Side-chain changes in a minibinder against a Rhizobiaceae CVNH domain-containing protein

Target sequence, possibly a single domain of the protein: MRSLALFAACGCVSGVSIAAPTFLDGAYGNAEGCIYAKTGESSGADAFFLLNDEGITTATAYCQFEGTAAKTASGFSIRTRCDAEGEVGPKETVALDRSAMGYTIRFNDGTTWGPLSQCRR

Starting minibinder, 78 residues: VPDDSPLTAEEFSTFRRIQQQFLRTLAANPGKDYSTAEAEEILRDLLEEYRGLGGSEASARRIVERLERIVRRRMARR

Co-folded model of the target and the binder:
Amino acid sequence: MRSLALFAACGCVSGVSIAAPTFLDGAYGNAEGCIYAKTGESSGADAFFLLNDEGITTATAYCQFEGTAAKTASGFSIRTRCDAEGEVGPKETVALDRSAMGYTIRFNDGTTWGPLSQCRR
Amino acid sequence: VPDDSPLTAEEFSTFRRIQQQFLRTLAANPGKDYSTAEAEEILRDLLEEYRGLGGSEASARRIVERLERIVRRRMARR
Repeated sequence: MRSLALFAACGCVSGVSIAAPTFLDGAYGNAEGCIYAKTGESSGADAFFLLNDEGITTATAYCQFEGTAAKTASGFSIRTRCDAEGEVGPKETVALDRSAMGYTIRFNDGTTWGPLSQCRR
Repeated sequence: VPDDSPLTAEEFSTFRRIQQQFLRTLAANPGKDYSTAEAEEILRDLLEEYRGLGGSEASARRIVERLERIVRRRMARR
């Protein structure tokens, strides 16, 4: 039976989401983001980033991915909606650009987050 | 009286950008114990850059109100 995998995504640990399509070969983050992905415990660090198949988590924001990622010449493109400190943002498309350093997240306004390295398994 | 209406898409983009610049500034000095007053000064400097780029006063005020909530929340966790 489908359970409900509603993300209590408001700063919660990454959930065991069902039926989410996978398009990344694991989670990506800076050191603090990858620790959070492994332990579920935030160190309280101000600069943490975690990217996985479900979305992007930072110290102040969660951007939930919606729909299917589209392959691009430099990586992927996927729709998202970010919530940041109680402010609900618009739906937008974000680019996930692959390089030797991992993924860089690029928003429509030119803002970038990253590069984020693949987290150890 | 605070204006709690939703941010426009442009205001949200600016809010998110300044928020991340603020966090990067804090992270650039690891181990420094920022006071609330120091954190507010950093935020004020970032908002001055926004106004220098031609942002409207009404939008700047709406963004300031939201960013100050972030500062208070983060300082309360220390």

The site on this CVNH domain-containing protein combines nonpolar side chains, including F49, C82, A84, P90, F107 and W113, with the acidic D46, E85, E87, E92 and D109. The binder meets it mainly through helices 1 and 3. All structures and binding effects described here are computed predictions rather than measurements. Each trial alters the current lead, initially the starting design, and is compared with it. Every change is in the binder.

Trial 1 makes A9D in helix 1, where the alanine rests against target P90. The change is predicted to be tolerated, with no clear gain, and is not kept. The aspartate still touches P90, suggesting room for a small charged group.

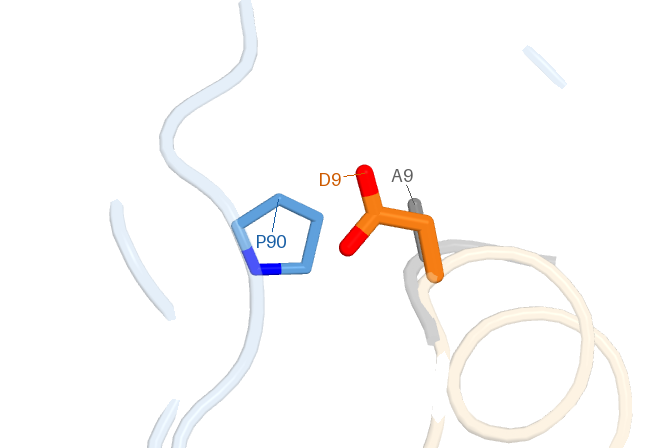
A9D beside target P90, with the old side chain in gray, the new one in orange and target residues in blue. Throughout, dashed lines are the polar contacts of just the one model drawn; a bond that most other predictions lack is treated as absent in the text.

Trial 2 makes Q20M in helix 1, replacing a glutamine that lies against target F49 and W113. Predicted binding is essentially unchanged, so Q20 stays. Methionine keeps both aromatic contacts and reaches target T58, which apparently adds little.

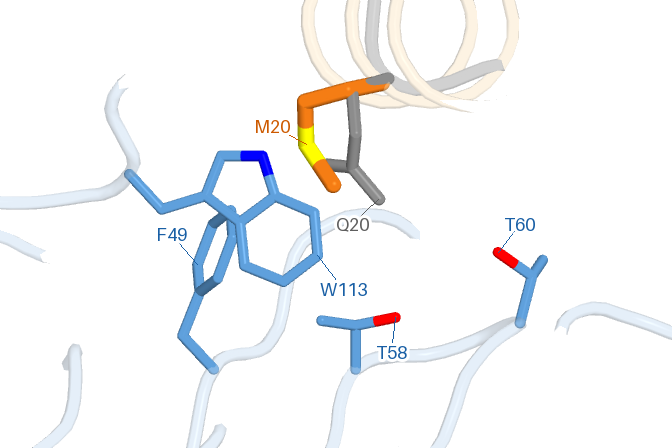
Q20M with target F49, T58, T60 and W113.

Trial 3 combines F12T and R73N. In helix 1, F12 nestles among target C82, A84 and the loop from E87 to P90, while R73 in helix 3 forms a salt bridge with target E85. The pair is predicted to be severely damaging. No reliable bound arrangement emerges. Loss of either the aromatic packing or the charge pair could be responsible.

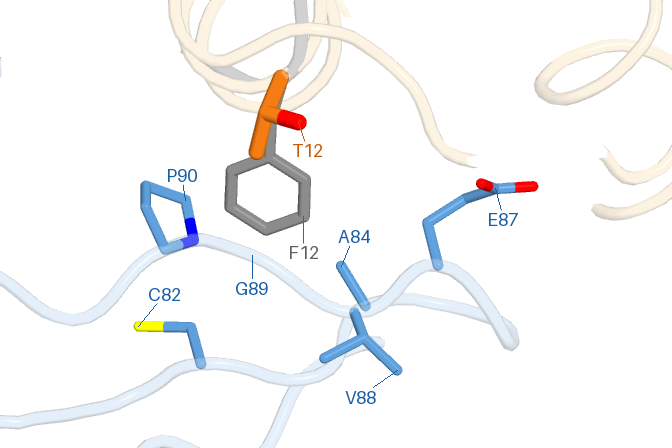
F12T, overlaid on the current lead's pose, with target C82, A84 and E87 to P90.

Trial 4 pairs Q19R with A76R. Q19 in helix 1 lies against target T60 and hydrogen-bonds to it, whereas A76 in helix 3 has no consistent target contact. This variant is predicted to bind much more weakly. Its placement is uncertain, and this trial alone cannot separate the two changes.

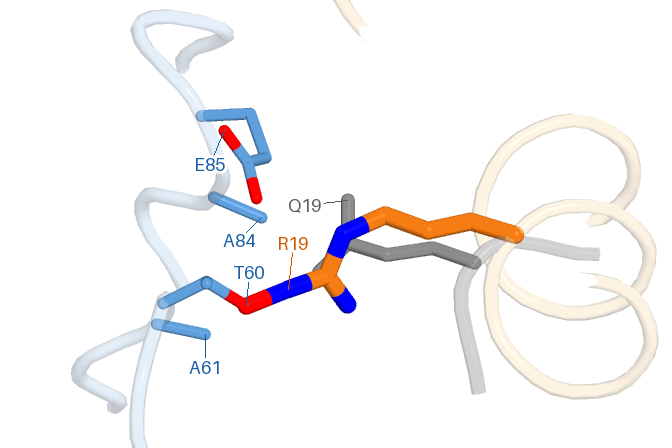
Q19R with target T60, A61, A84 and E85.

Trial 5 makes R66N in helix 3, where the arginine lies along target E87 and forms a salt bridge with it. The change is predicted to be damaging. The new contacts are unclear, but a short, neutral asparagine cannot supply that charge pair, which may explain the loss.

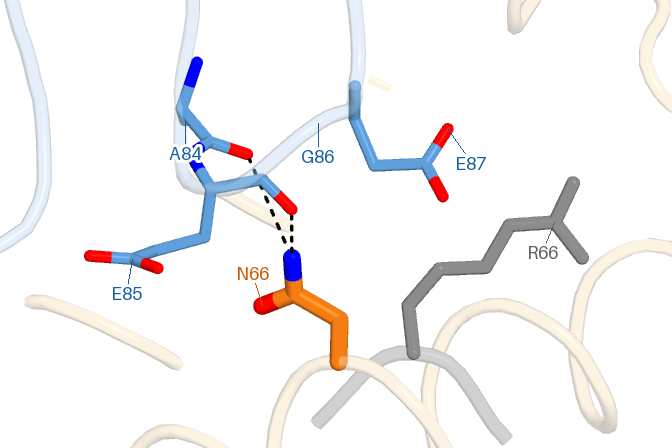
R66N with target A84, E85, G86 and E87.

Trial 6 makes Q19R alone, again replacing the hydrogen-bond partner of target T60. Much weaker binding is predicted, so this change suffices to account for trial 4. There is no dependable model of the complex, though arginine may be too long for the space that glutamine occupies.

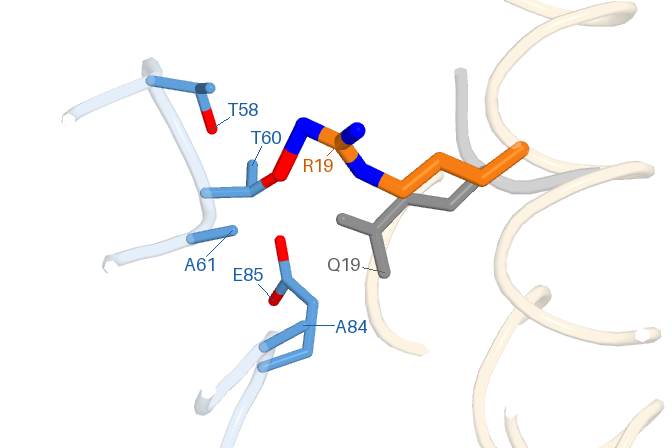
Q19R with target T58, T60, A61, A84 and E85.

Trial 7 makes L7F in the loop before helix 1, where leucine touches target E87. The change is predicted to be highly damaging. The binder cannot be placed with confidence. Possibly the larger, rigid ring fits poorly beside the target loop.

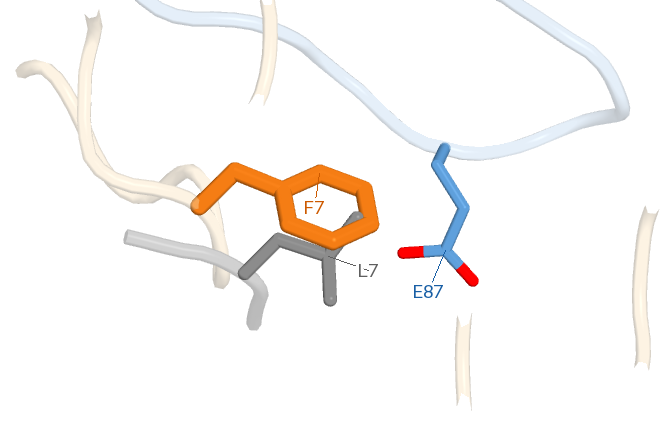
L7F beside target E87.

Trial 8 combines A9D, at the contact with target P90, and R74Y, at a helix 3 salt bridge to target D46. The variant is predicted to bind more weakly, and its bound geometry is unresolved. Because A9D alone is tolerated, the bulky tyrosine is the likelier cause.

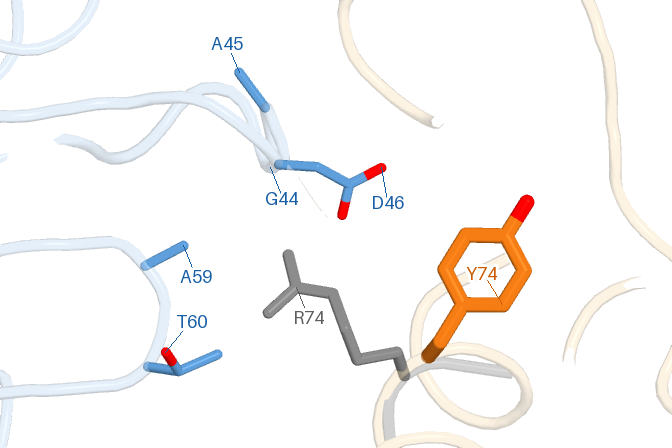
R74Y, overlaid on the current lead's pose, with target G44, A45, D46, A59 and T60.

Trial 9 makes F15R and Q20L in helix 1. F15 sits against target A84 and E87, and Q20 against target F49 and W113. Together the changes are predicted to be strongly damaging, and no trustworthy pose results. Burying a charge near A84 could be costly, as could fitting a branched leucine against the aromatic rings, but neither effect is isolated.

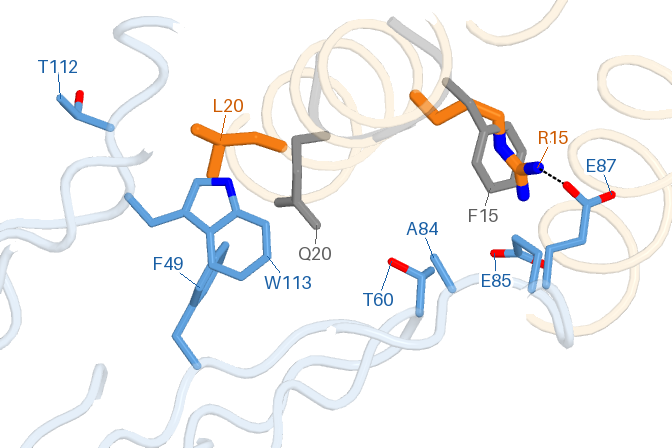
F15R and Q20L with target F49, T60, A84, E85, E87, T112 and W113.

Trial 10 makes R74H, replacing the arginine paired with target D46. This variant is predicted to bind much more tightly and becomes the current lead. Histidine hydrogen-bonds to D46, and other contacts shift. Binder R16 gains a salt bridge to target D109, Q20 a hydrogen bond to the backbone of target T112, and I70 a contact with target T60. Binder F12, Q20 and L23 lose contact with target A84, F49 and T60, respectively. Histidine, more compact than arginine or tyrosine, may let this interface settle differently while still engaging D46.

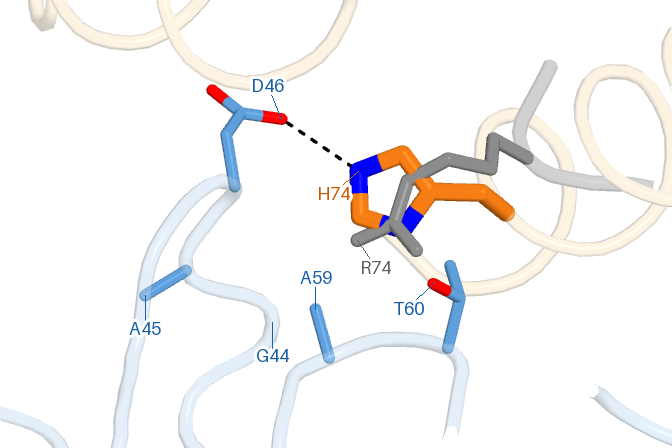
R74H with target G44, A45, D46, A59 and T60.

Trial 11 makes I70S in helix 3, where isoleucine now touches target T60 and E85. The change is predicted to be advantageous and joins R74H in the current lead. Serine touches only E85. Binder F12, Q19 and Q20 regain packing against target A84, T60 and F49, respectively. The recently gained bonds to target D109 and T112 disappear, as does a hydrogen bond from binder R77 to the backbone of target A59. A smaller residue may relieve crowding near T60 and help helix 1 seat itself.

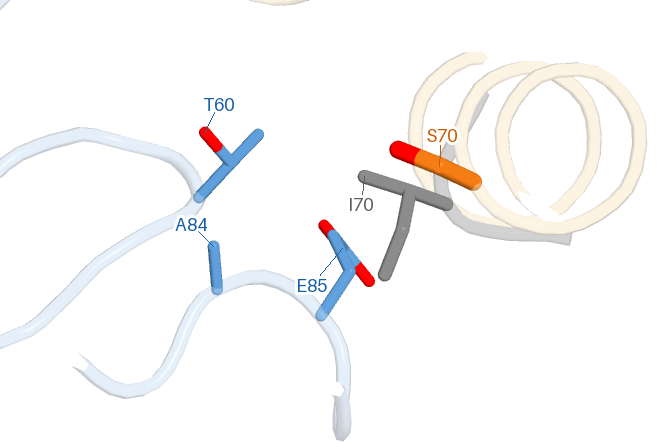
I70S with target T60, A84 and E85.

Trial 12 makes H74R, replacing the histidine hydrogen-bonded to target D46, now with S70 present. The reversal is predicted to be tolerated but brings no clear benefit, so H74 stays. Arginine restores the salt bridge to D46, while binder R78 loses contact with that residue. The earlier advantage of histidine thus seems to depend on having isoleucine at position 70.

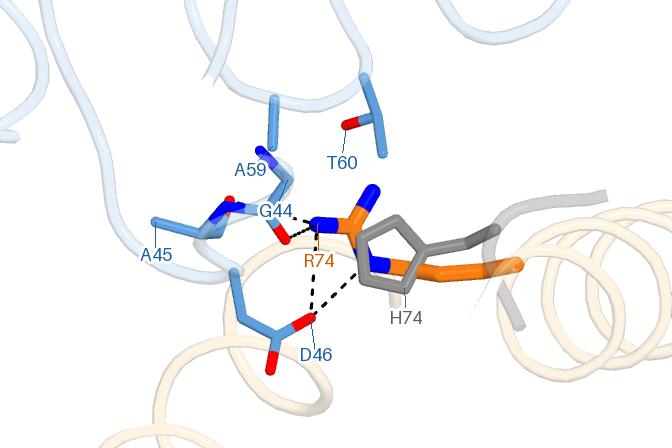
H74R with target G44, A45, D46, A59 and T60.

Trial 13 makes S70Y at the serine touching target E85. Binding is predicted to be far weaker. Tyrosine reaches target T60 as well as E85, and the salt bridge from binder R16 to target D109 returns. This resembles the pattern with isoleucine and supports the inference that bulk here is unfavorable even when it adds contacts.

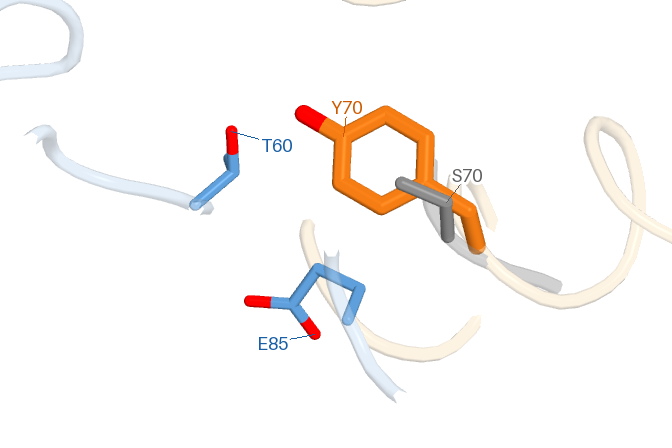
S70Y with target T60 and E85.

Trial 14 makes R16Q in helix 1, where arginine forms a salt bridge with target E92 and lies against target F107 and W113. The change is predicted to be severely damaging. Glutamine retains only the W113 contact. The site probably calls for both the charge of arginine and its long reach across the aromatic rings.

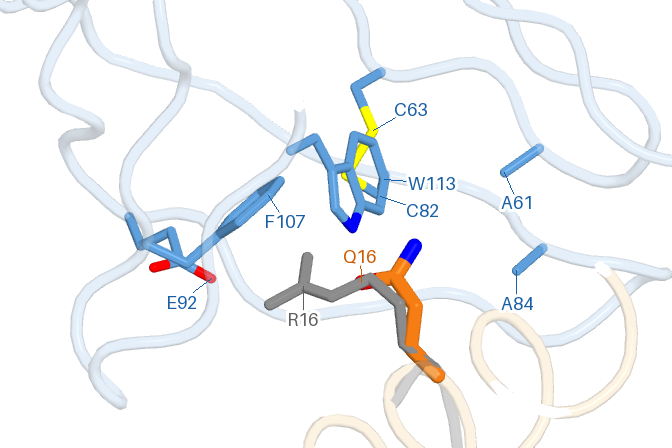
R16Q with target residues including E92, F107 and W113.

Trial 15 makes F15L at the ring resting on target A84 and E87. The change is predicted to be about neutral and is not carried forward. Leucine only grazes those residues. Binder L23 and R77 gain contact with target A59, while Q19 loses its packing on target T60, and these shifts may balance out.

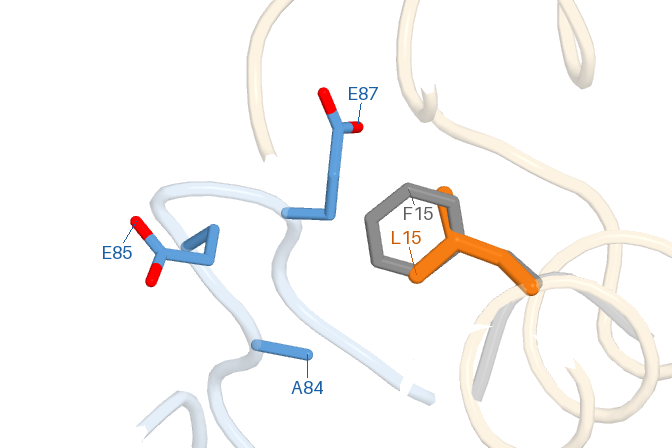
F15L with target A84, E85 and E87.

Trial 16 makes L26N in helix 1, where leucine leans on target D46. The variant is predicted to bind much more weakly. Asparagine keeps that contact and adds a hydrogen bond, and binder A27 reaches target A47, although binder R78 leaves D46. These contacts do not explain so large a loss. The low helix propensity of asparagine may contribute.

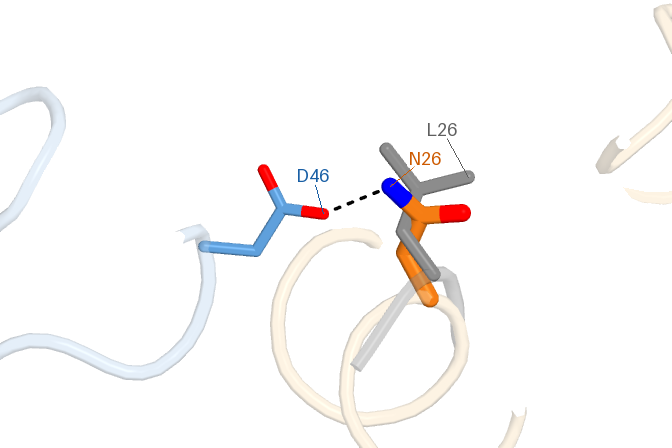
L26N beside target D46.

Trial 17 combines R24M and H74R. R24 in helix 1 only brushes target T112 and W113, and H74 hydrogen-bonds to target D46. The pair is predicted to be advantageous, and both changes enter the current lead. M24 settles against target A47 and F49, while R74 forms a salt bridge with D46 and a hydrogen bond to the backbone of target G44. Binder A27 also meets A47, whereas S13 loses a hydrogen bond to target D109 and R78 its packing on D46. Since H74R alone is neutral in trial 12, the gain likely comes from R24M, whose flexible, nonpolar side chain suits the A47 and F49 surface.

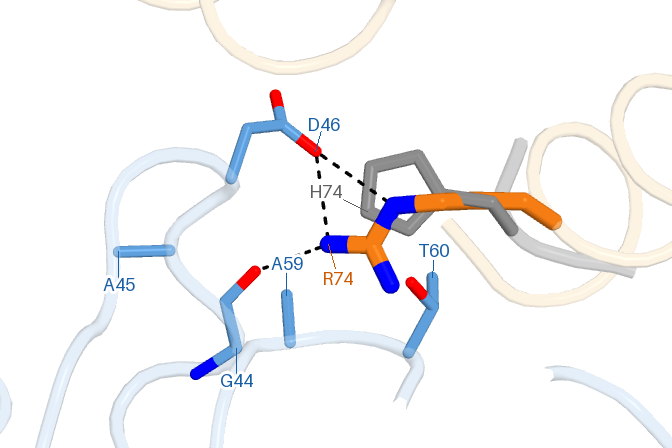
H74R with target G44, A45, D46, A59 and T60.

The trial 17 variant is the best overall, with a confidently modelled interface, and is predicted to bind much more tightly than the starting design. With position 74 back to arginine, it differs from the start only by R24M and I70S.

Final sequence: VPDDSPLTAEEFSTFRRIQQQFLMTLAANPGKDYSTAEAEEILRDLLEEYRGLGGSEASARRIVERLERSVRRRMARR

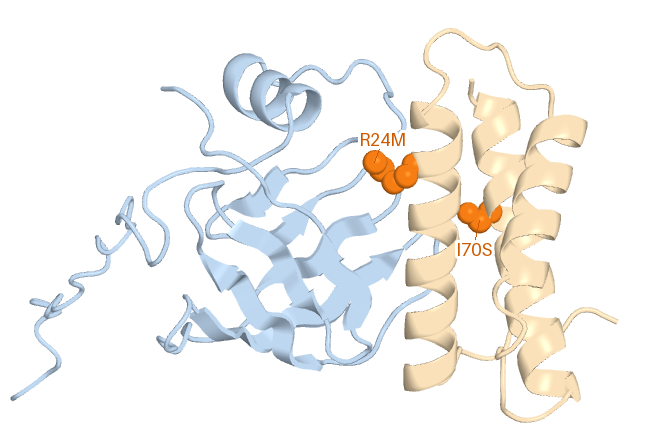
The final complex, with the target in pale blue, the binder in pale orange and side chains that differ from the start as orange spheres.

Against this target, the predictions favor a binder whose helix 1 covers the nonpolar surfaces, with F12 between target C82, A84 and the E87 to P90 loop, and M24 on target A47 and F49. The need for a ring at position 12 is inferred from its contacts and a paired change only. The same helix does best with a long, positive R16 against target E92, F107 and W113, a neutral, hydrogen-bonding Q19 at target T60, and leucine at position 26. Binder positions 9, 15 and 20 offer some latitude, accepting aspartate, leucine and methionine, respectively.

On helix 3, the predictions favor arginines facing the acidic loops, notably R66 at target E87, and a small side chain such as serine at position 70. With that serine present, either arginine or histidine at position 74 suits target D46. They disfavor aromatic bulk at binder positions 7 and 70, glutamine at 16, arginine at 19, asparagine at 26 or 66, and probably tyrosine at 74. Even on this acidic site, added positive charge or an extra hydrogen bond does not by itself improve predicted binding.